# An antibody Fv against a polyketide cyclase, residue by residue

The starting design is an antibody Fv that sits across several strands and adjoining loops of a polyketide cyclase from Paracoccaceae.

Target sequence: MRQRPHCNNHVTPDAKDAKMIALPPAIVTYFAATHDAARHSFDTCFAPSAVVQDEARTHRGLAEIKAWHIAANAPVSAVVPLALREKAGRSIVTAKVSGSFKGSPATLDFSFAMDAGLITELEIT

Starting design: VH: QITLKESGPTLVKPTQTLTLTCTVSGFSLSDYKVHWIRQPPGKALEWLGVIYVAGKTEYNAAFMSRLTITKDNSKNQVVLTMNNMDPVDTATYYCARPRRGAFHFAYWGQGTLVTVSS VL: DIQMTQSPSSLSASVGDRVTITCKASQDIEDDVAWYQQKPGKAPKLLIYDASKRATGVPDRFSGSGYGTDFTFTISSLQPEDIATYFCQQDLEYPFTFGQGTKLEIK

Structure prediction before any mutation:
Amino acid sequence: MRQRPHCNNHVTPDAKDAKMIALPPAIVTYFAATHDAARHSFDTCFAPSAVVQDEARTHRGLAEIKAWHIAANAPVSAVVPLALREKAGRSIVTAKVSGSFKGSPATLDFSFAMDAGLITELEIT
Amino acid sequence: QITLKESGPTLVKPTQTLTLTCTVSGFSLSDYKVHWIRQPPGKALEWLGVIYVAGKTEYNAAFMSRLTITKDNSKNQVVLTMNNMDPVDTATYYCARPRRGAFHFAYWGQGTLVTVSS
Amino acid sequence: DIQMTQSPSSLSASVGDRVTITCKASQDIEDDVAWYQQKPGKAPKLLIYDASKRATGVPDRFSGSGYGTDFTFTISSLQPEDIATYFCQQDLEYPFTFGQGTKLEIK
């Protein structure tokens, strides 16, 4: 059984299980694009025919996904991954999302399906 | 108004290939994944596999050597193909769909009984 | 594969009785359990998900509890229409697996 690396944090989490987690490389690349959302990094982490499902809408292929991310990310100032959970063929990242949008901060689940190291589907709930 | 319906042969001879079609209504296959599940008479349900929105599949390892799931979004059809049928494959076959973001099955087809017999 | 072992295999009770069915997972599955009702010749109907949450439209006499490996499904006051087979499912990992079922009869 493979254990996840621990990240040293200047604040040791209490019993509420806030922990630093290693994310798959494509998911790291996805979250790193928050300041450069429409840029080339999505060409390296998404499969060409990938889909993103957010707010009951489906965005298909890289062009639509980039356009969606520009709009969705515009009010966002921070995304902090809190947990990674593997379930039914998906990597589910729970993250705290902060920004200028109503209801900030929000805790959201980012559910990734992967193939050959690339994101094939992302559902945000 | 969400429906799934299985169709195909009800009797198959041993060694033949089974092809079943799940026709969906009230939602788009370009937005939702669909699973196949079977139930041998008087026995527990067995999960067979899933086809994802973008077309990726996952199969139960016990069946994957003889199982293929495909779909045609424009026809609202998901197709199960199972090779080399055996009498132990006699079961009611279901297609099913979870709610968005879920993994348990809120929507089921009526099921179709497939008997494998000489 | 995660195995789901359900007990009892059959159960007979009177209208108004409290009915309890258990399901044991072969490994820790957190709260990733669903419970279904199945009547003869019909598809399963989802009653409970995430171990304890009722699906839409399910009467509140149906409940579930548990975490880890041991799960309980309860009908607080049995009604005549509750005659069915009940079974659990884990939805943590593929292949999804199901309990063998509990056939519930009314005396």

The VH loops reach target residues Gln53, Arg60, Glu121 and Glu123, while VL gathers around target Arg85, Lys87 and Ala88. Numbering runs sequentially along each chain, not by an antibody scheme. All structures and outcomes here are computed predictions, not laboratory measurements. Each step modifies the parent, the best design so far, and is compared with it.

## The VH loops and the target's strands

What happens if VH Val53 goes to Tyr and VH Ala54 to Asn? Both original residues hydrogen-bond to target Glu121 through their backbones, with Val53 resting on target Val51 and Ala54 on Glu121. Computed binding goes down sharply, and no reliable pose emerges. The larger side chains may crowd this close approach, though neither can be blamed alone.

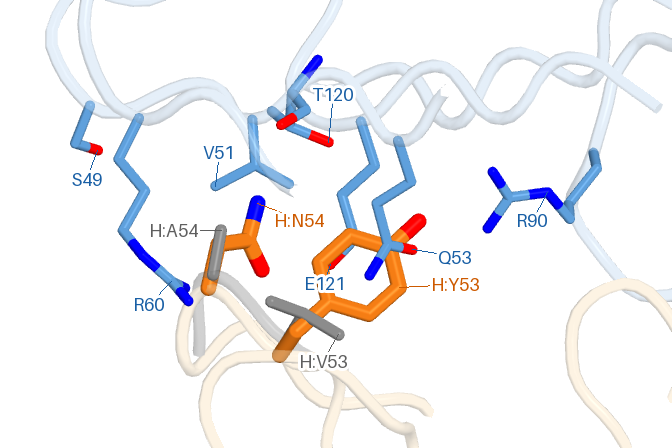
VH Val53 to Tyr and Ala54 to Asn, overlaid on the parent's pose near target Val51 and Glu121, with old side chains gray, new ones orange and target residues blue. Only one of the repeated predictions is pictured each time, with dashes for its possible hydrogen bonds; the text goes by what most predictions agree on, which may be fewer bonds.

What about VH Asp31 to Gln with VH Arg100 to His? Asp31 forms a salt bridge with target Arg60 and hydrogen-bonds to Thr58 and Gln53; Arg100 touches target Gln53 and Glu123. The modelled interaction gets weaker. Gln31 keeps the backbone bond to Gln53 and reaches the backbone of target Ala56, while His100 hydrogen-bonds to Glu123. These gains probably fail to repay the lost salt bridge, especially as VH Ser30 also loses a bond to Arg60.

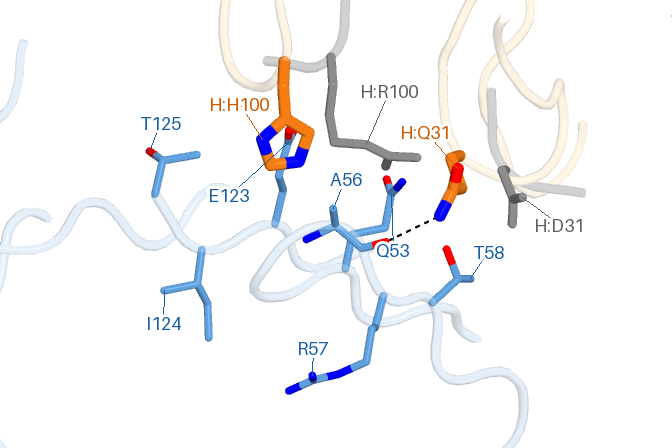
VH Asp31 to Gln and Arg100 to His, with target Gln53, Ala56, Thr58 and Glu123.

## Around target Ala88 and Arg60

Does a hydroxyl matter when VL Phe96, which lies against target Ala88, changes to Tyr? Computed binding goes up, and Tyr96 joins the parent. The ring still lies against Ala88, so the contacts do not explain the gain.

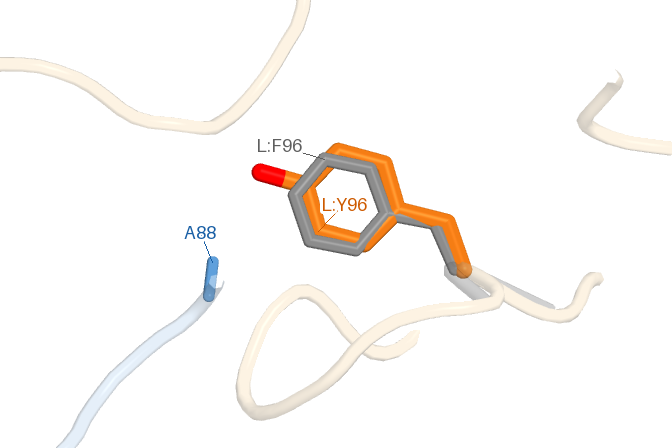
VL Phe96 to Tyr beside target Ala88.

How does the design respond to VH Ser30 to Gly plus VH Thr57 to Lys? Ser30 hydrogen-bonds to target Arg60 through both backbone and side chain, while Thr57 has no lasting target contact. The modelled interaction gets stronger, and both substitutions carry forward. Gly30 retains only the backbone bond and Lys57 finds no steady partner, leaving the cause unclear.

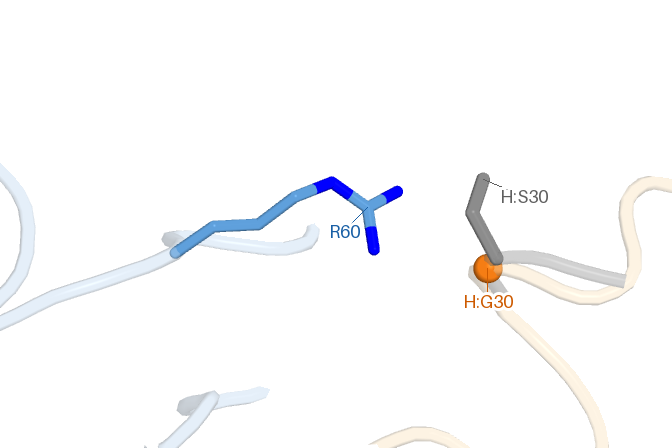
VH Ser30 to Gly beside target Arg60.

## CDR-H3 and its neighbours

Is there room for VH Phe103 to Tyr? The phenyl ring nestles against target Lys87, Ala88, Arg90 and Ile92. Computed binding goes down. Tyr103 keeps Lys87 and Ala88 but loses Arg90 and Ile92, suggesting that its polar tip stops the ring from settling fully.

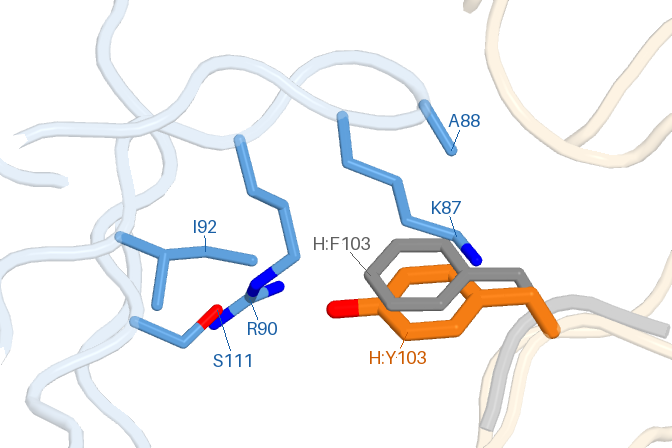
VH Phe103 to Tyr among target Lys87, Ala88, Arg90 and Ile92.

What follows from VH Gly101 to Thr together with VL Tyr94 to Ile? The Gly101 backbone hydrogen-bonds to target Glu123, and Tyr94 both touches target Ala88 and bonds to its backbone. The modelled interaction gets much weaker, and the Fv cannot be placed with confidence. Isoleucine lacks tyrosine's hydroxyl, and threonine may resist a backbone shape that glycine adopts easily; either could be responsible.

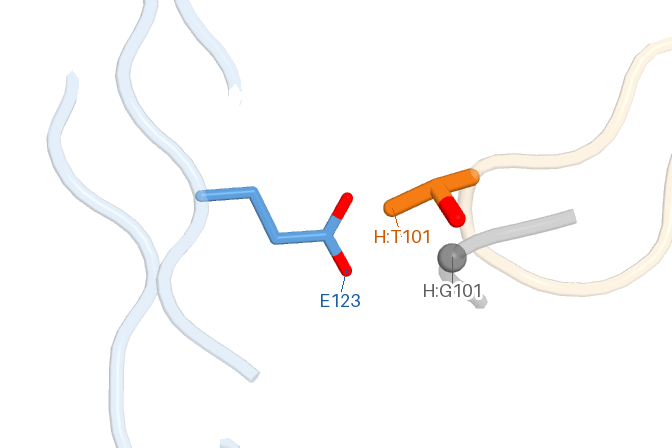
VH Gly101 to Thr, overlaid on the parent's pose near target Glu123.

What does VH Lys33 to Glu do alongside VH Phe105 to Leu? Lys33 sits near target Arg90, another positive charge, and Phe105 makes no consistent target contact. This step sends computed binding up, and the parent takes both substitutions. Glu33 now forms a salt bridge with Arg90, while Leu105 remains without a steady contact. Turning repulsion into attraction is the likely reason, although the step does not isolate it.

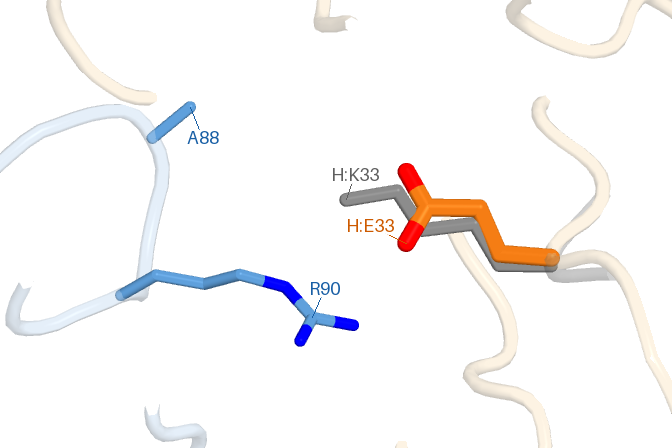
VH Lys33 to Glu with target Arg90 and Ala88.

How do VH Phe103 to Ile and VL Asp91 to Trp fare? Phe103 covers the target patch from Lys87 to Ile92, and Asp91 pairs with the charge of Lys87. Computed binding drops steeply. The pose shifts, leaving Ile103 just grazing Lys87 and Trp91 brushing target Ala88. VH Tyr52 also loses target Ala113, and VL Tyr94 its bond to Ala88. Removing both a ring and a salt bridge, while adding bulk, plausibly unseats this region.

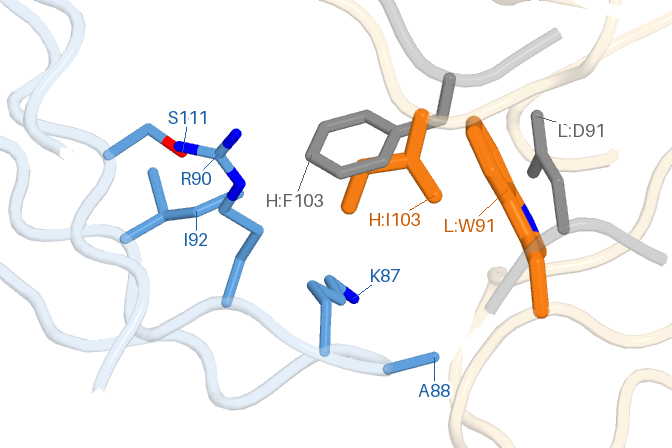
VH Phe103 to Ile and VL Asp91 to Trp near target Lys87, Ala88, Arg90 and Ile92.

## CDR-H2 and target Glu121

What if VH Val53, lying against target Val51, changes to the similarly shaped Thr? The modelled interaction weakens. Thr53 preserves the backbone bond to target Glu121 but loses the Val51 contact. Since a hydroxyl simply replaces a methyl group, nonpolar packing appears to matter here.

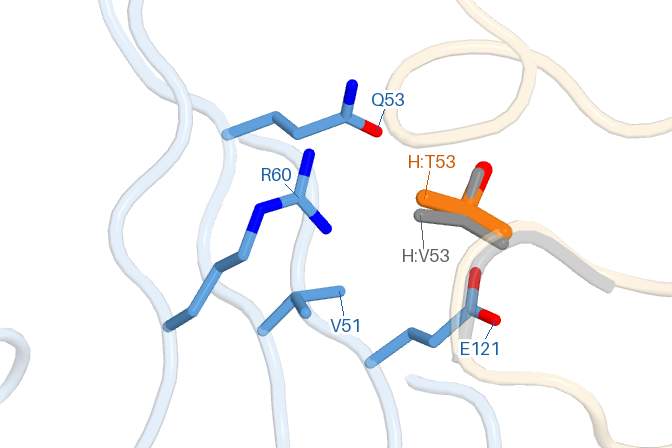
VH Val53 to Thr with target Val51 and Glu121.

And VH Val53 to Arg, combined with VH Lys56 to Asn? Val53 touches target Val51, while Lys56 lies along target Asp115 and hydrogen-bonds to the Met114 backbone. Computed binding goes far down. Arg53 gains salt bridges to target Glu121 and Glu123, but leaves Val51 and approaches positive Arg90. Asn56 only skims target Asp115 and Thr120, and VH Asp31, Tyr52 and Ala54 all lose contacts. The new charge pairs apparently cannot offset this wider disruption.

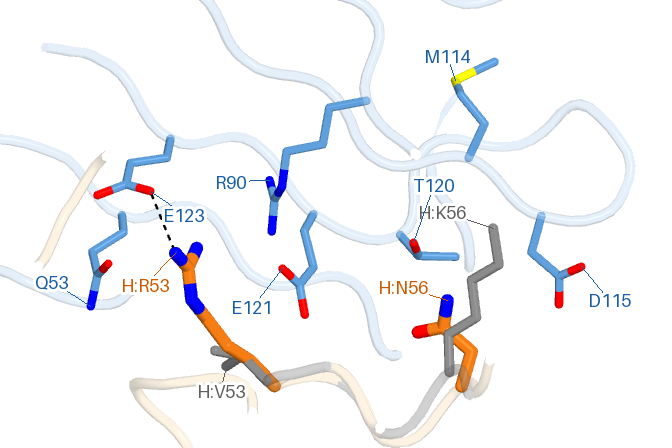
VH Val53 to Arg and Lys56 to Asn with target Arg90, Met114, Asp115, Glu121 and Glu123.

What comes of VH Ala54 to Lys with VL Leu92 to Tyr? Ala54 sits against target Glu121, and Leu92 shares a backbone-to-backbone hydrogen bond with target Ala88. The result is a much weaker modelled interaction, with no dependable pose. Lysine might complement the charge of Glu121 yet lack space, or the tyrosine might disturb the VL loop.

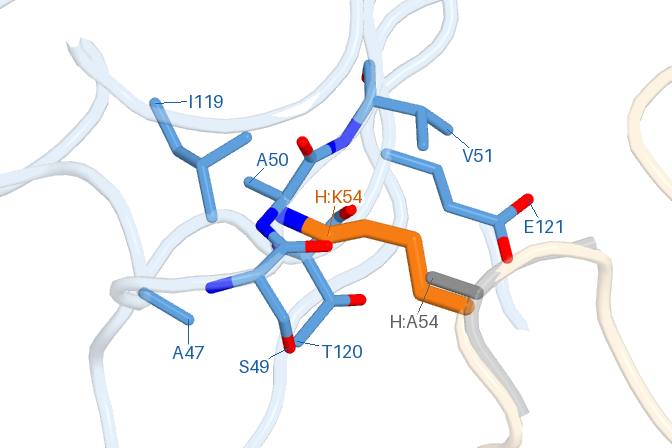
VH Ala54 to Lys, overlaid on the parent's pose near target Ser49, Val51 and Glu121.

## CDR-H3 between target Glu123 and Lys87

How does the interface take VH Gly101 to Arg and VH Phe103 to Glu? Gly101 bonds to acidic target Glu123, while the patch under Phe103 includes basic Lys87 and Arg90. Computed binding falls a long way. Arg101 leans on Glu123 without the backbone bond, and Glu103 holds no stable contact. Neither forms a salt bridge, so nearby opposite charges seem a poor replacement for close fit.

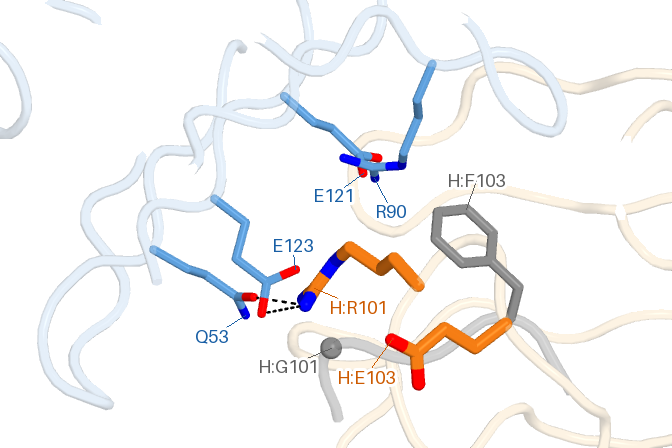
VH Gly101 to Arg and Phe103 to Glu near target Arg90 and Glu123, with the parent overlaid on the new pose.

What if VH Gly101 to Arg comes with VH Glu58 to Ser instead? Gly101 supplies its backbone bond to target Glu123, and Glu58 only just reaches target Gly89. The modelled interaction gets weaker. Arg101 now rests on target Thr125, Ser58 has no steady contact, and VH Tyr52 gains a bond to the target's Ala88 backbone. Losing the Glu123 bond again is a plausible cause.

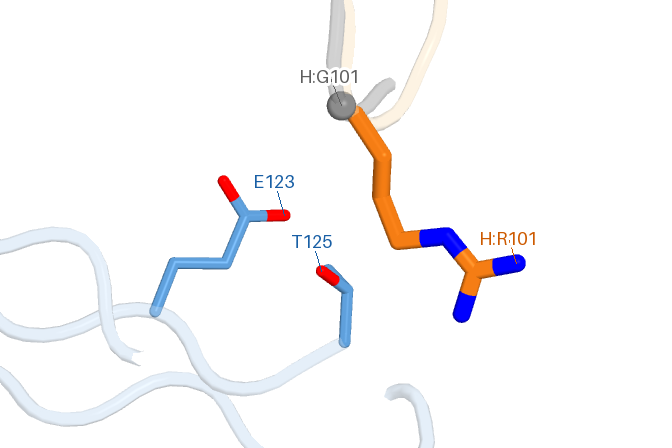
VH Gly101 to Arg near target Glu123 and Thr125, with the parent overlaid on the new pose.

What does VH Phe103 to Asp do by itself, where the ring meets target Lys87, Ala88, Arg90 and Ile92? Computed binding goes down heavily, and the pose becomes uncertain. Despite its positive charges, this patch probably offers mainly a packing surface, including the hydrocarbon stems of lysine and arginine, which a short acid cannot cover.

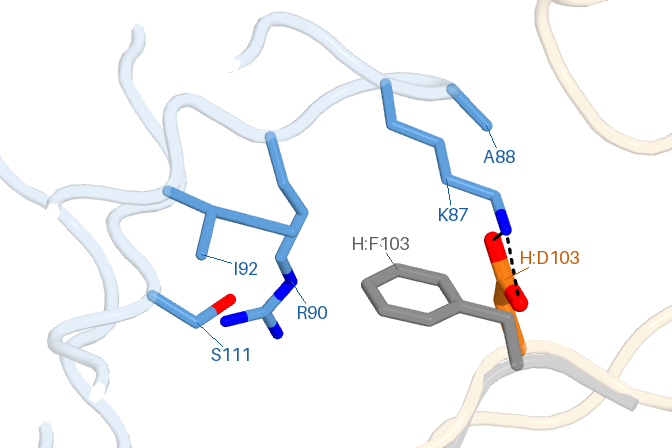
VH Phe103 to Asp with target Lys87, Ala88, Arg90 and Ile92.

## The whole interface

The best design carries VH Ser30 to Gly, Lys33 to Glu, Thr57 to Lys and Phe105 to Leu, plus VL Phe96 to Tyr. Its modelled interaction is much stronger than the starting design's, and its interface is predicted with confidence.

Final design: VH: QITLKESGPTLVKPTQTLTLTCTVSGFSLGDYEVHWIRQPPGKALEWLGVIYVAGKKEYNAAFMSRLTITKDNSKNQVVLTMNNMDPVDTATYYCARPRRGAFHLAYWGQGTLVTVSS VL: DIQMTQSPSSLSASVGDRVTITCKASQDIEDDVAWYQQKPGKAPKLLIYDASKRATGVPDRFSGSGYGTDFTFTISSLQPEDIATYFCQQDLEYPYTFGQGTKLEIK

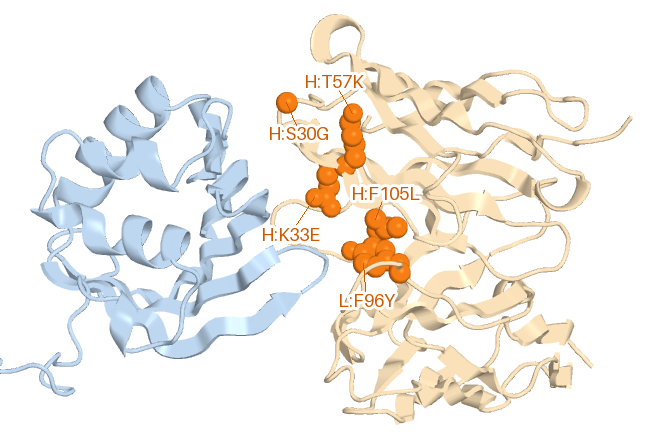
The final complex, with the target pale blue, the binder pale orange and side chains that differ from the start as orange spheres.

For this target, the predictions favor nonpolar packing surrounded by well-placed charges. The clearest preferences, each tested by a lone substitution, are phenylalanine at VH 103 against the target's Lys87 to Ile92 patch, valine at VH 53 against target Val51, and tyrosine at VL 96 against target Ala88.

Paired substitutions, less conclusively, favor acids facing the target's basic residues: VH Asp31 for Arg60, VH Glu33 for Arg90 and VL Asp91 for Lys87. They also support keeping VH Ala54 and Gly101 small, where the binder's backbone meets target Glu121 and Glu123. The predictions argue against adding bulk at those close approaches, putting polar groups at VH 53 or 103, and trading a snug contact for a charge merely because an opposite charge lies nearby.